# Substitutions in a minibinder against a bacterial ubiquitin-like domain

The target was a bacterial ubiquitin-like domain-containing protein, or possibly one domain of it: MGATRLRVLDISGSRATEVEAPDDVAINRVLTVLIERMNLPLNSPDGQLMSYKLHHRRSGRQLLDHQTLADVGVVDGDELRLQPEITAG

The starting design was a 77-residue minibinder: SRIRFRQIRAKNGYVLLYPDELPDGKKVATFVFDSDRDRRRLIRFLRRRGISFKVVLRNVIRVDIKDYELVKEFLAQ

Computed backbone of the complex, before any changes:
């Protein structure tokens, strides 16, 4: 029973959503839940597919898709910043 | 404003799941699949039972909240 209570900041950093997530789930799966629950766009305005990453504020690390919250050492009260990613080519 | 979800072990991987409420007040259960096999297994089950569902994203299935426990039990087998 390992759940982490954290805050996810939107792209602007001005609004936060409280999230309680299992600490042993891959980050790409956490992102799927966030995309659905926060109604994040799946396409850029010009129609390209968007991906999202999470940035761990305390450590300064970007969370990799295969990592878990436990792998990175995310603890209760930590903040993650949601970052859209556009592939430059 | 709080997002909370759980994990269960299914036959071919893990499934993340959470109850939710749509803007129109409809209560639903959402399932996020690790394995395409488990997703397809659930879809076949739902179709055989005549249970309505919606594919929200390629790996995300939504059902009415009344079917939450039935689906959870099916996936855990």
């Amino acid at each position: 029973m390992g759940a982490t209570r954290l805050r996810v900041l939107d792209i602007s950093g001005s609004r936060a959503t409280e999230v309680e997530a299992p600490d042993d789930v891959a980050i790409n799966r956490v992102l799927t839940v966030l995309i659905e629950r926060m109604n994040l766009p799946l396409n850029s305005p010009d129609g390209q597919l968007m991906s999202y990453k999470l940035h761990h504020r305390r450590s300064g690390r970007q969370l990799l898709d295969h990592q878990t919250l436990a792998d990175v050492g995310v603890v209760d009260g930590d903040e993650l910043r949601l970052q859209p990613e556009i592939t430059a080519g | 404003s709080r997002i909370r979800f759980r994990q269960i072990r299914a036959k071919n991987g893990y499934v993340l799941l959470y109850p939710d409420e749509l803007p129109d007040g409809k209560k639903v259960a959402t399932f996020v699949f690790d394995s395409d096999r488990d997703r397809r297994r659930l879809i076949r089950f739902l179709r055989r039972r005549g249970i309505s569902f919606k594919v929200v994203l390629r790996n995300v299935i939504r059902v009415d909240i009344k079917d939450y426990e039935l689906v959870k039990e099916f996936l855990a087998q």

The site on the target comprised a strand (T17 to P22), a loop carrying D24 and V25, much of a helix (R29 to M38), and loop residues N39 and L42. All structures and outcomes here were computed predictions, not measurements.

Each round was compared with the parent, the best design so far. The starting design could not be placed confidently on the target.

## Round 1: F5Y/L16E

After F5Y/L16E, predicted binding was reduced. The substitutions made the binder's first and second strands more polar, but neither design had a reliable placement to explain the drop.

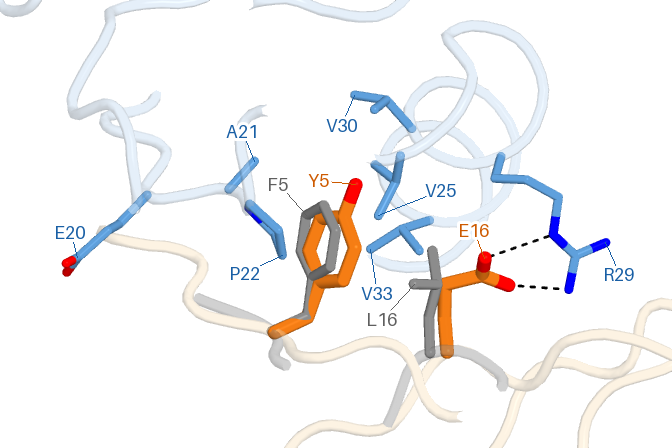
F5Y/L16E, with old side chains in gray, new ones in orange and target residues, including P22, R29 and V33, in blue. Each close-up shows one of several predicted models, with close polar atoms joined by dashes; the description keeps to bonds found in a majority of the models.

## Round 2: F5M

The modelled interface for F5M was about as good as the parent's. The binder did settle into position, with M5 forming a backbone hydrogen bond to target E20 and touching target A21, V30 and V33. With no clear gain, F5 stayed.

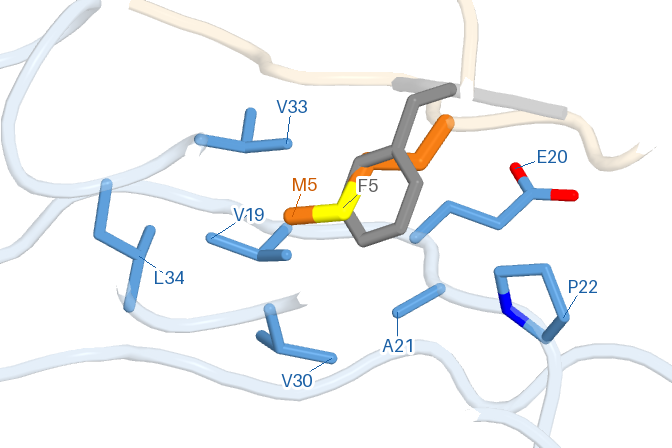
F5M with target E20, A21, V30 and V33.

## Round 3: R2F/F5L/L16K

For R2F/F5L/L16K, the prediction was impaired binding. The binder lost a loop charge, swapped a first-strand ring for leucine and gained a second-strand charge. Its placement was too uncertain to suggest a cause.

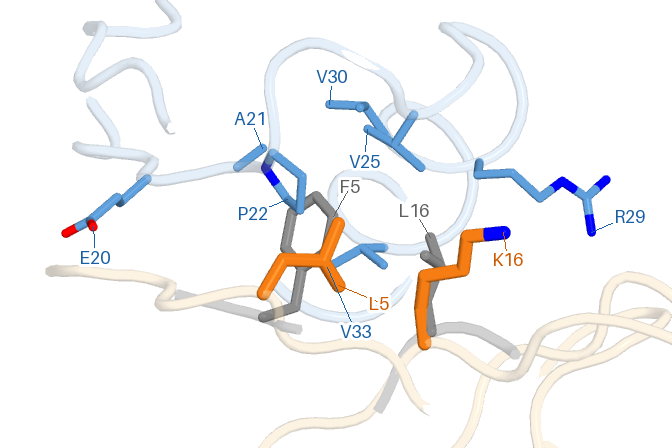
F5L/L16K with target A21, V25, R29 and V33.

## Round 4: I3V

Once I3V was in the sequence, expected affinity was lower. Valine removed one carbon from this first-strand side chain, but there were no trustworthy contacts to compare.

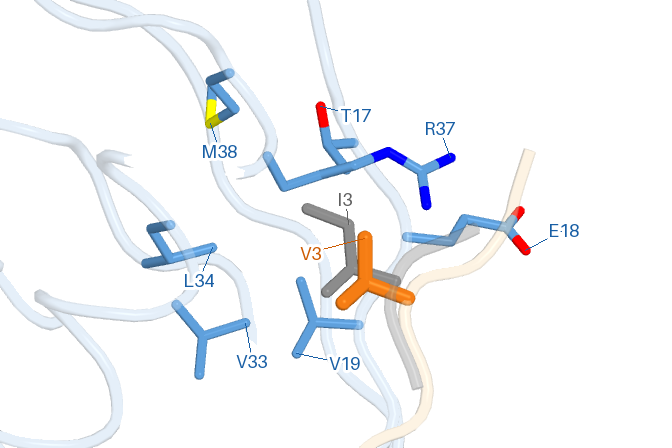
I3V with target T17, V19, R37 and M38.

## Round 5: Y14S

With Y14S included, the binder was predicted to outbind the parent by a wide margin. It now docked confidently, and S14, on the second strand, hydrogen-bonded to target R29 through both backbone and side chain. A small hydroxyl-bearing residue may fit beside that arginine where a bulky one cannot. This became the parent.

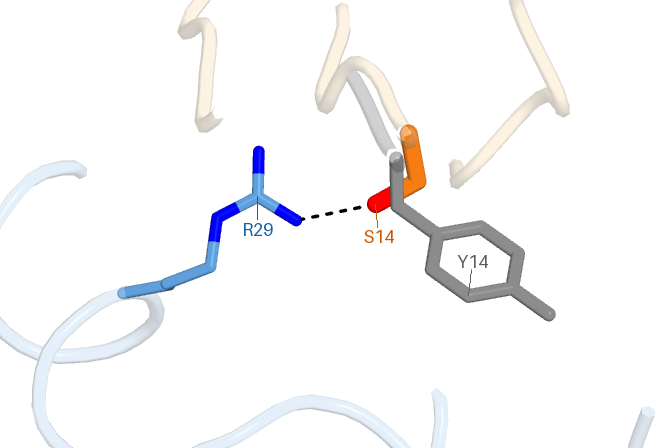
Y14S with target R29.

## Round 6: Q7E

Computed binding fell after Q7E. On the binder's first strand, Q7 had hydrogen-bonded to target D24 and rested against target V25. Glutamate kept the valine contact but put a negative charge beside the aspartate, so repulsion is a likely cause. Binder Y18 also lost its packing against target E36.

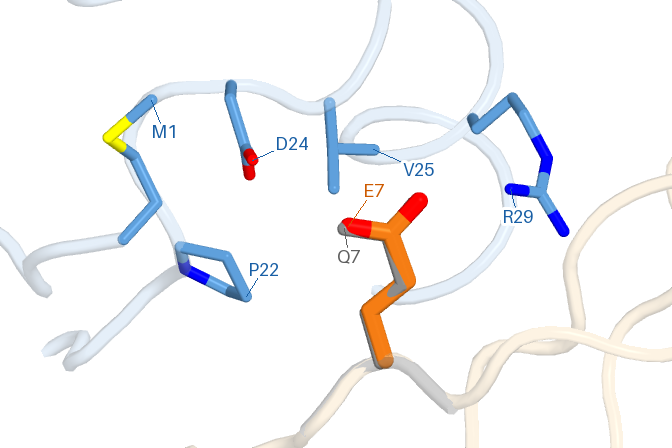
Q7E with target D24 and V25.

## Round 7: S14K/Y18F

The predicted interface for S14K/Y18F was far worse than the parent's, and the binder no longer docked reliably. Two second-strand hydroxyls had gone: that of S14, bonded to target R29, and that of Y18, bonded to target E36. Either loss could have mattered, as could placing lysine near an arginine.

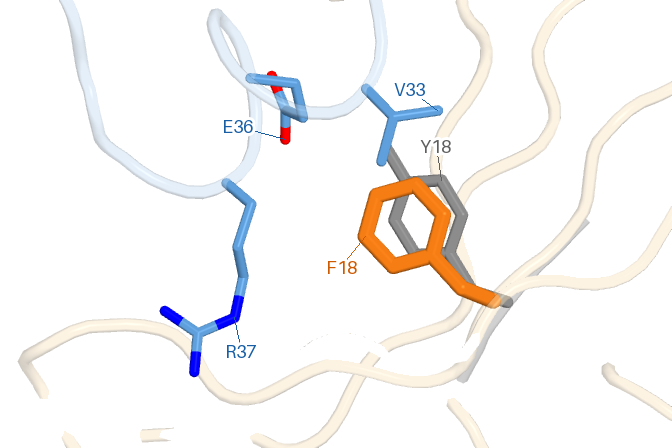
Y18F with target V33, E36 and R37.

## Round 8: I3V

For I3V, now on the Y14S parent, the model again indicated impaired binding. Binder I3 had nestled among target T17, V19, R37 and M38. Valine kept the backbone hydrogen bonds to target E18 and E20 but packed against only R37, suggesting it was too short for the pocket. Binder Y18 also stopped packing against target E36.

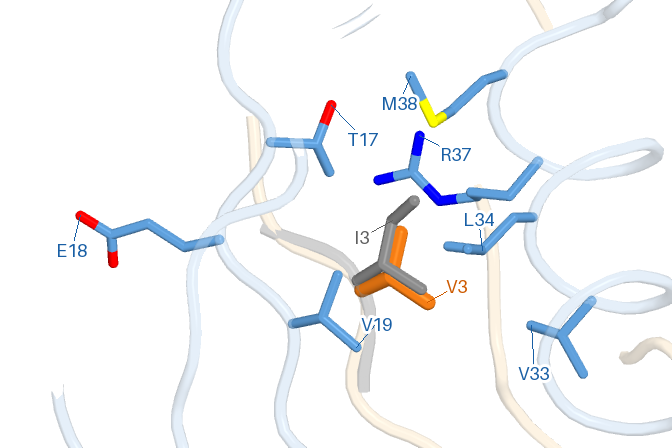
I3V with target T17, E18, V19, R37 and M38.

## Round 9: F5M/K26E

With F5M/K26E in place, expected affinity was much lower. Binder M5 retained most of the ring's contacts but missed target P22. Binder V32 gained packing against target V33, while binder Y18 lost it against target E36.

Position 26, on the binder's third strand, made no lasting contact before or after. Since F5M alone had been neutral in the starting design, the contacts leave this large drop poorly explained.

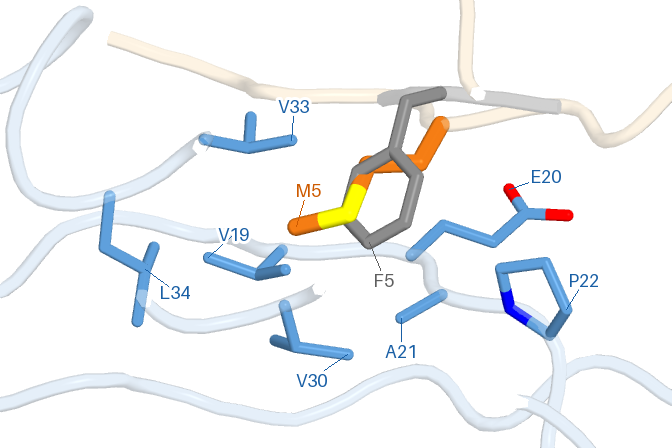
F5M with target A21, P22, V30 and V33.

## Round 10: I3N

Carrying I3N, the binder was predicted to fall far short of the parent, and its placement became uncertain. Asparagine is close to isoleucine in size, but its polar amide was probably a poor match for the greasy side chains of target V19 and M38.

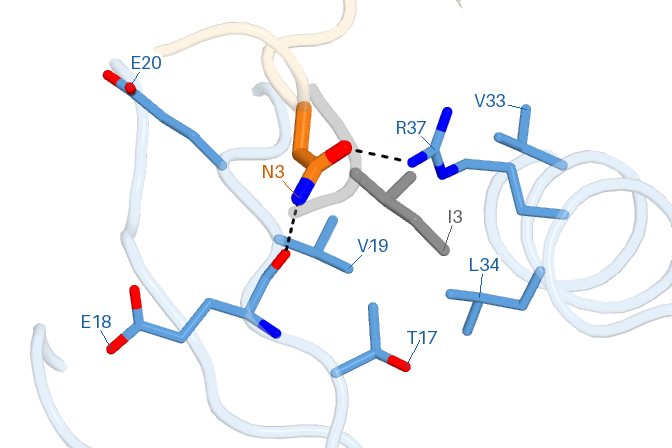
I3N with target T17, V19 and R37.

## Round 11: S1V/R2N/D34Q

After S1V/R2N/D34Q, all in binder loops, predicted binding dropped sharply. V1 gained a contact with target T17, but N2 only grazed target E18 and lost the backbone hydrogen bond to target R37. Neutral Q34 gave up the salt bridge to target R29. Binder I3 and Y18 also lost packing against target M38 and E36, respectively. No single substitution could be blamed.

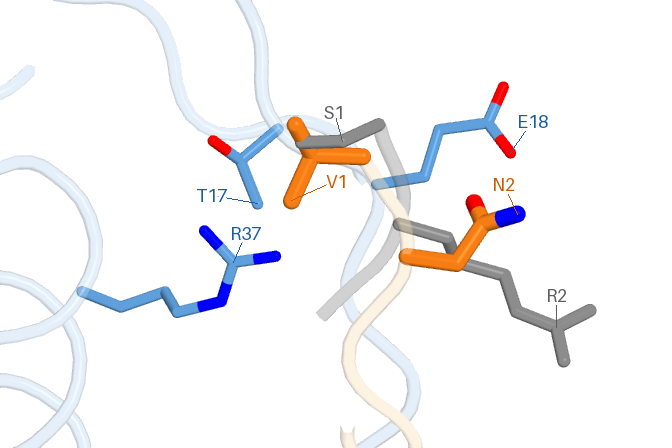
S1V/R2N with target T17, E18 and R37.

## Round 12: R2I/Q7K/N59T

The modelled interface for R2I/Q7K/N59T was better than the parent's. Binder K7 turned the hydrogen bond with target D24 into a salt bridge and still touched target V25. In the binder's loops, I2 stayed against target E18 but lost the backbone bond to target R37, and position 59 still only brushed target T32.

Charge pairing is a plausible explanation, consistent with Q7E, although Q7K was never tested alone. All three were carried forward.

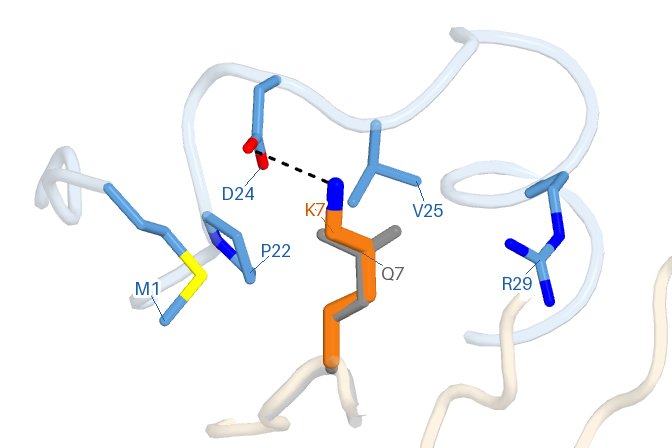
Q7K with target D24 and V25.

## Round 13: I2S/S14K

For I2S/S14K, the prediction was severely impaired binding. Binder S2 still touched target E18, but K14 lost both hydrogen bonds to target R29. Binder I3 slipped off target V19 and M38, and binder L16 off target V33. New contacts from binder S1 to target E18 and binder V56 to target E36 apparently did not compensate. Both S14K designs fared badly, though neither isolated it.

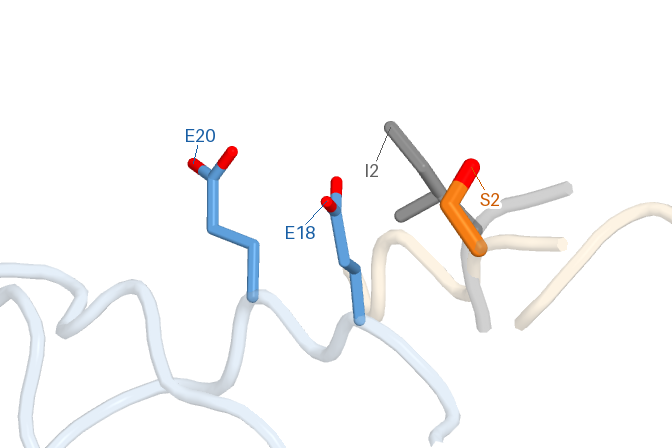
I2S with target E18 and E20.

## Round 14: I3V/L16F/P19R

Once I3V/L16F/P19R was introduced, expected affinity was far lower, and no dependable complex emerged. On the parent's second strand, L16 had lain against target V25, R29 and V33, while P19 skimmed target R37. I3V had already been unfavorable alone, and the larger ring or extra positive charge may have added to the cost.

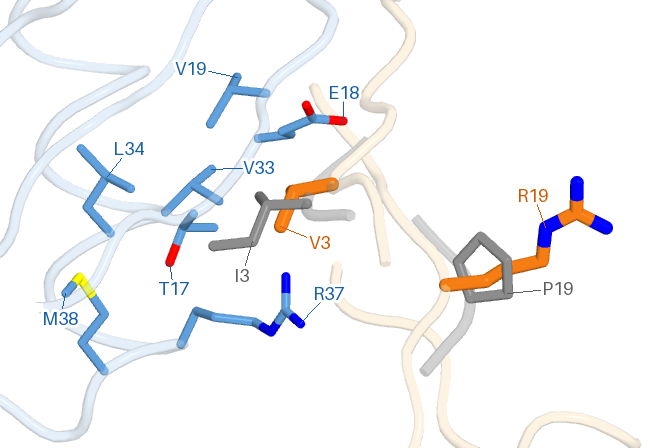
I3V/P19R with target V19, R37 and M38.

## Round 15: L57Y

With L57Y, the binder was predicted to underperform the parent. This fourth-strand position traded glancing contacts with target I35 and L42 for packing against target E36, which lost its hydrogen bond to binder Y18. That loss may have outweighed the apparent gains: binder I3 reached target L34, binder K7 reached target P22, and binder D20 no longer held its negative charge near target E36.

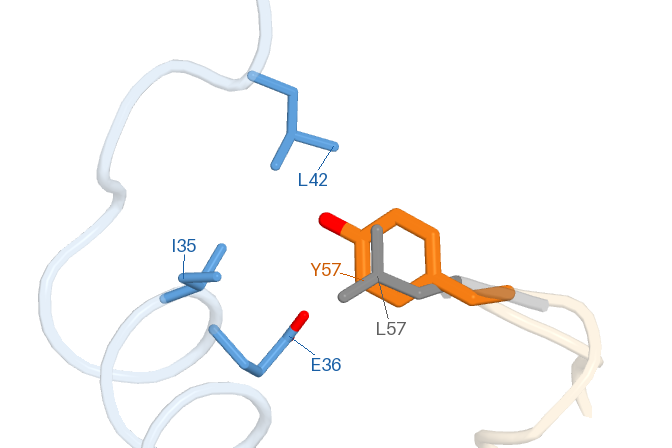
L57Y with target I35, E36 and L42.

## Round 16: I2Y/D20G/V60N

Following I2Y/D20G/V60N, computed binding was reduced. Binder Y2 added hydrogen bonds to target E20 and R37, and fifth-strand position 60 remained peripheral. On the second strand, D20G removed a likely repulsion with target E36, but also the packing and salt bridge with target R37. Binder L16 and V32 came away from target V33 and T32, respectively. Glycine may have loosened the strand, though its effect was not isolated.

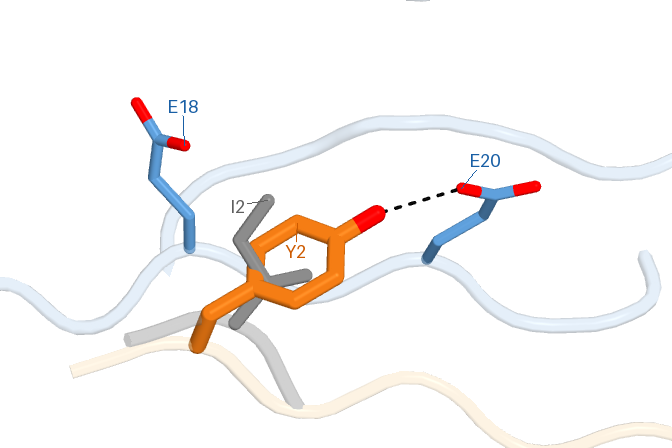
I2Y with target E18 and E20.

## Round 17: I3Y/D34E

The predicted interface for I3Y/D34E was much poorer than the parent's. Binder Y3 kept its backbone bonds but missed target V19 and M38, perhaps being too large to fit. Binder E34, still negative but one carbon longer, lost the salt bridge to target R29. Binder L16 and Y18 also shed contacts with the target helix. Either substitution could have been responsible.

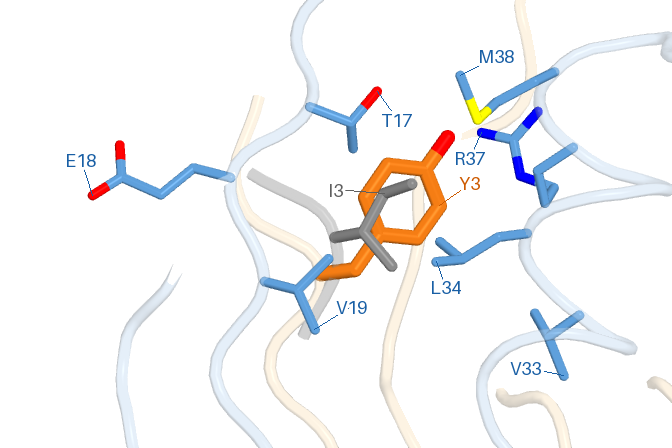
I3Y with target T17, V19, R37 and M38.

## Round 18: D20R/T30V

For D20R/T30V, the model indicated improved binding. Binder D20 had paired with target R37 while sitting near negative target E36. R20 reversed this, forming a salt bridge with E36 while lying against the like-charged R37. It also hydrogen-bonded to target N39 and the E36 backbone. On the binder's third strand, V30 packed against target E36, which threonine had hardly reached.

A fuller grip on that glutamate may explain the pair's gain, and both were kept.

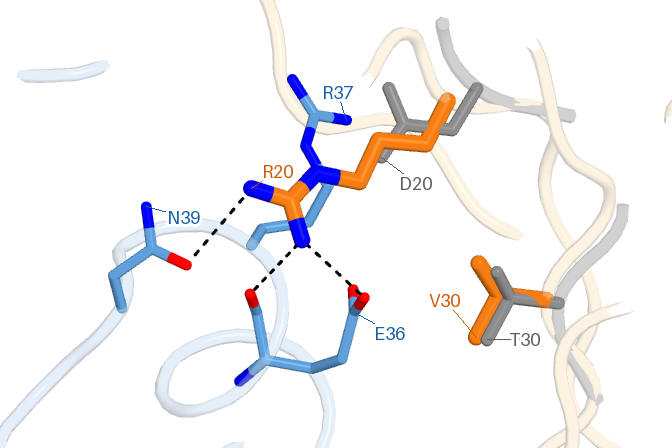
D20R/T30V with target E36, R37 and N39.

## The final design

The best design combined R2I/Q7K/Y14S/D20R/T30V/N59T. It had a confidently modelled interface and was predicted to bind far better than the start.

Final sequence: SIIRFRKIRAKNGSVLLYPRELPDGKKVAVFVFDSDRDRRRLIRFLRRRGISFKVVLRTVIRVDIKDYELVKEFLAQ

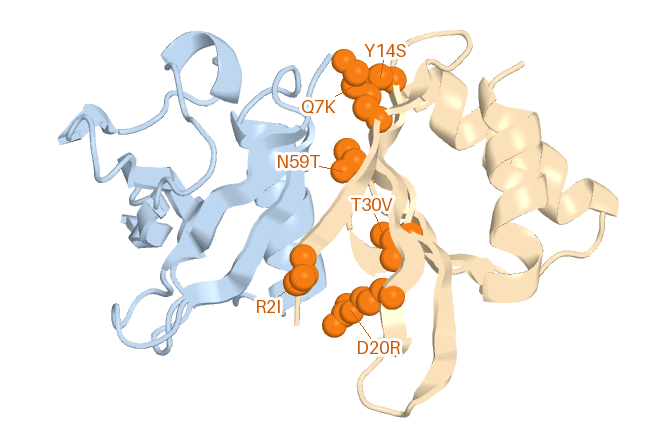
The final complex, with the target in pale blue, the binder in pale orange and side chains that differ from the start as orange spheres.

## What this target wants from a binder

The predictions favored a binder strand paired backbone to backbone with target E18 and E20, carrying hydrophobic side chains. Isoleucine suited binder position 3, reaching target V19 and M38, while binder F5 covered target A21, P22, V30 and V33.

Around that core, they favored complementary charges. Binder R4 paired with target E20, K7 with target D24, R20 and R62 with target E36, and D34 with target R29, though R4 and R62 were never varied. Along the target helix, the preferred binder offered a small hydrogen-bonding S14, an aromatic hydroxyl at Y18, and aliphatic packing from L16, V30 and V32.

The predictions argued most directly against a shorter or polar residue at binder position 3, an acid at 7, and tyrosine at 14 or 57. I3Y, S14K, Y18F, D20G and replacements for D34 also looked worth avoiding, but were tested only alongside other substitutions.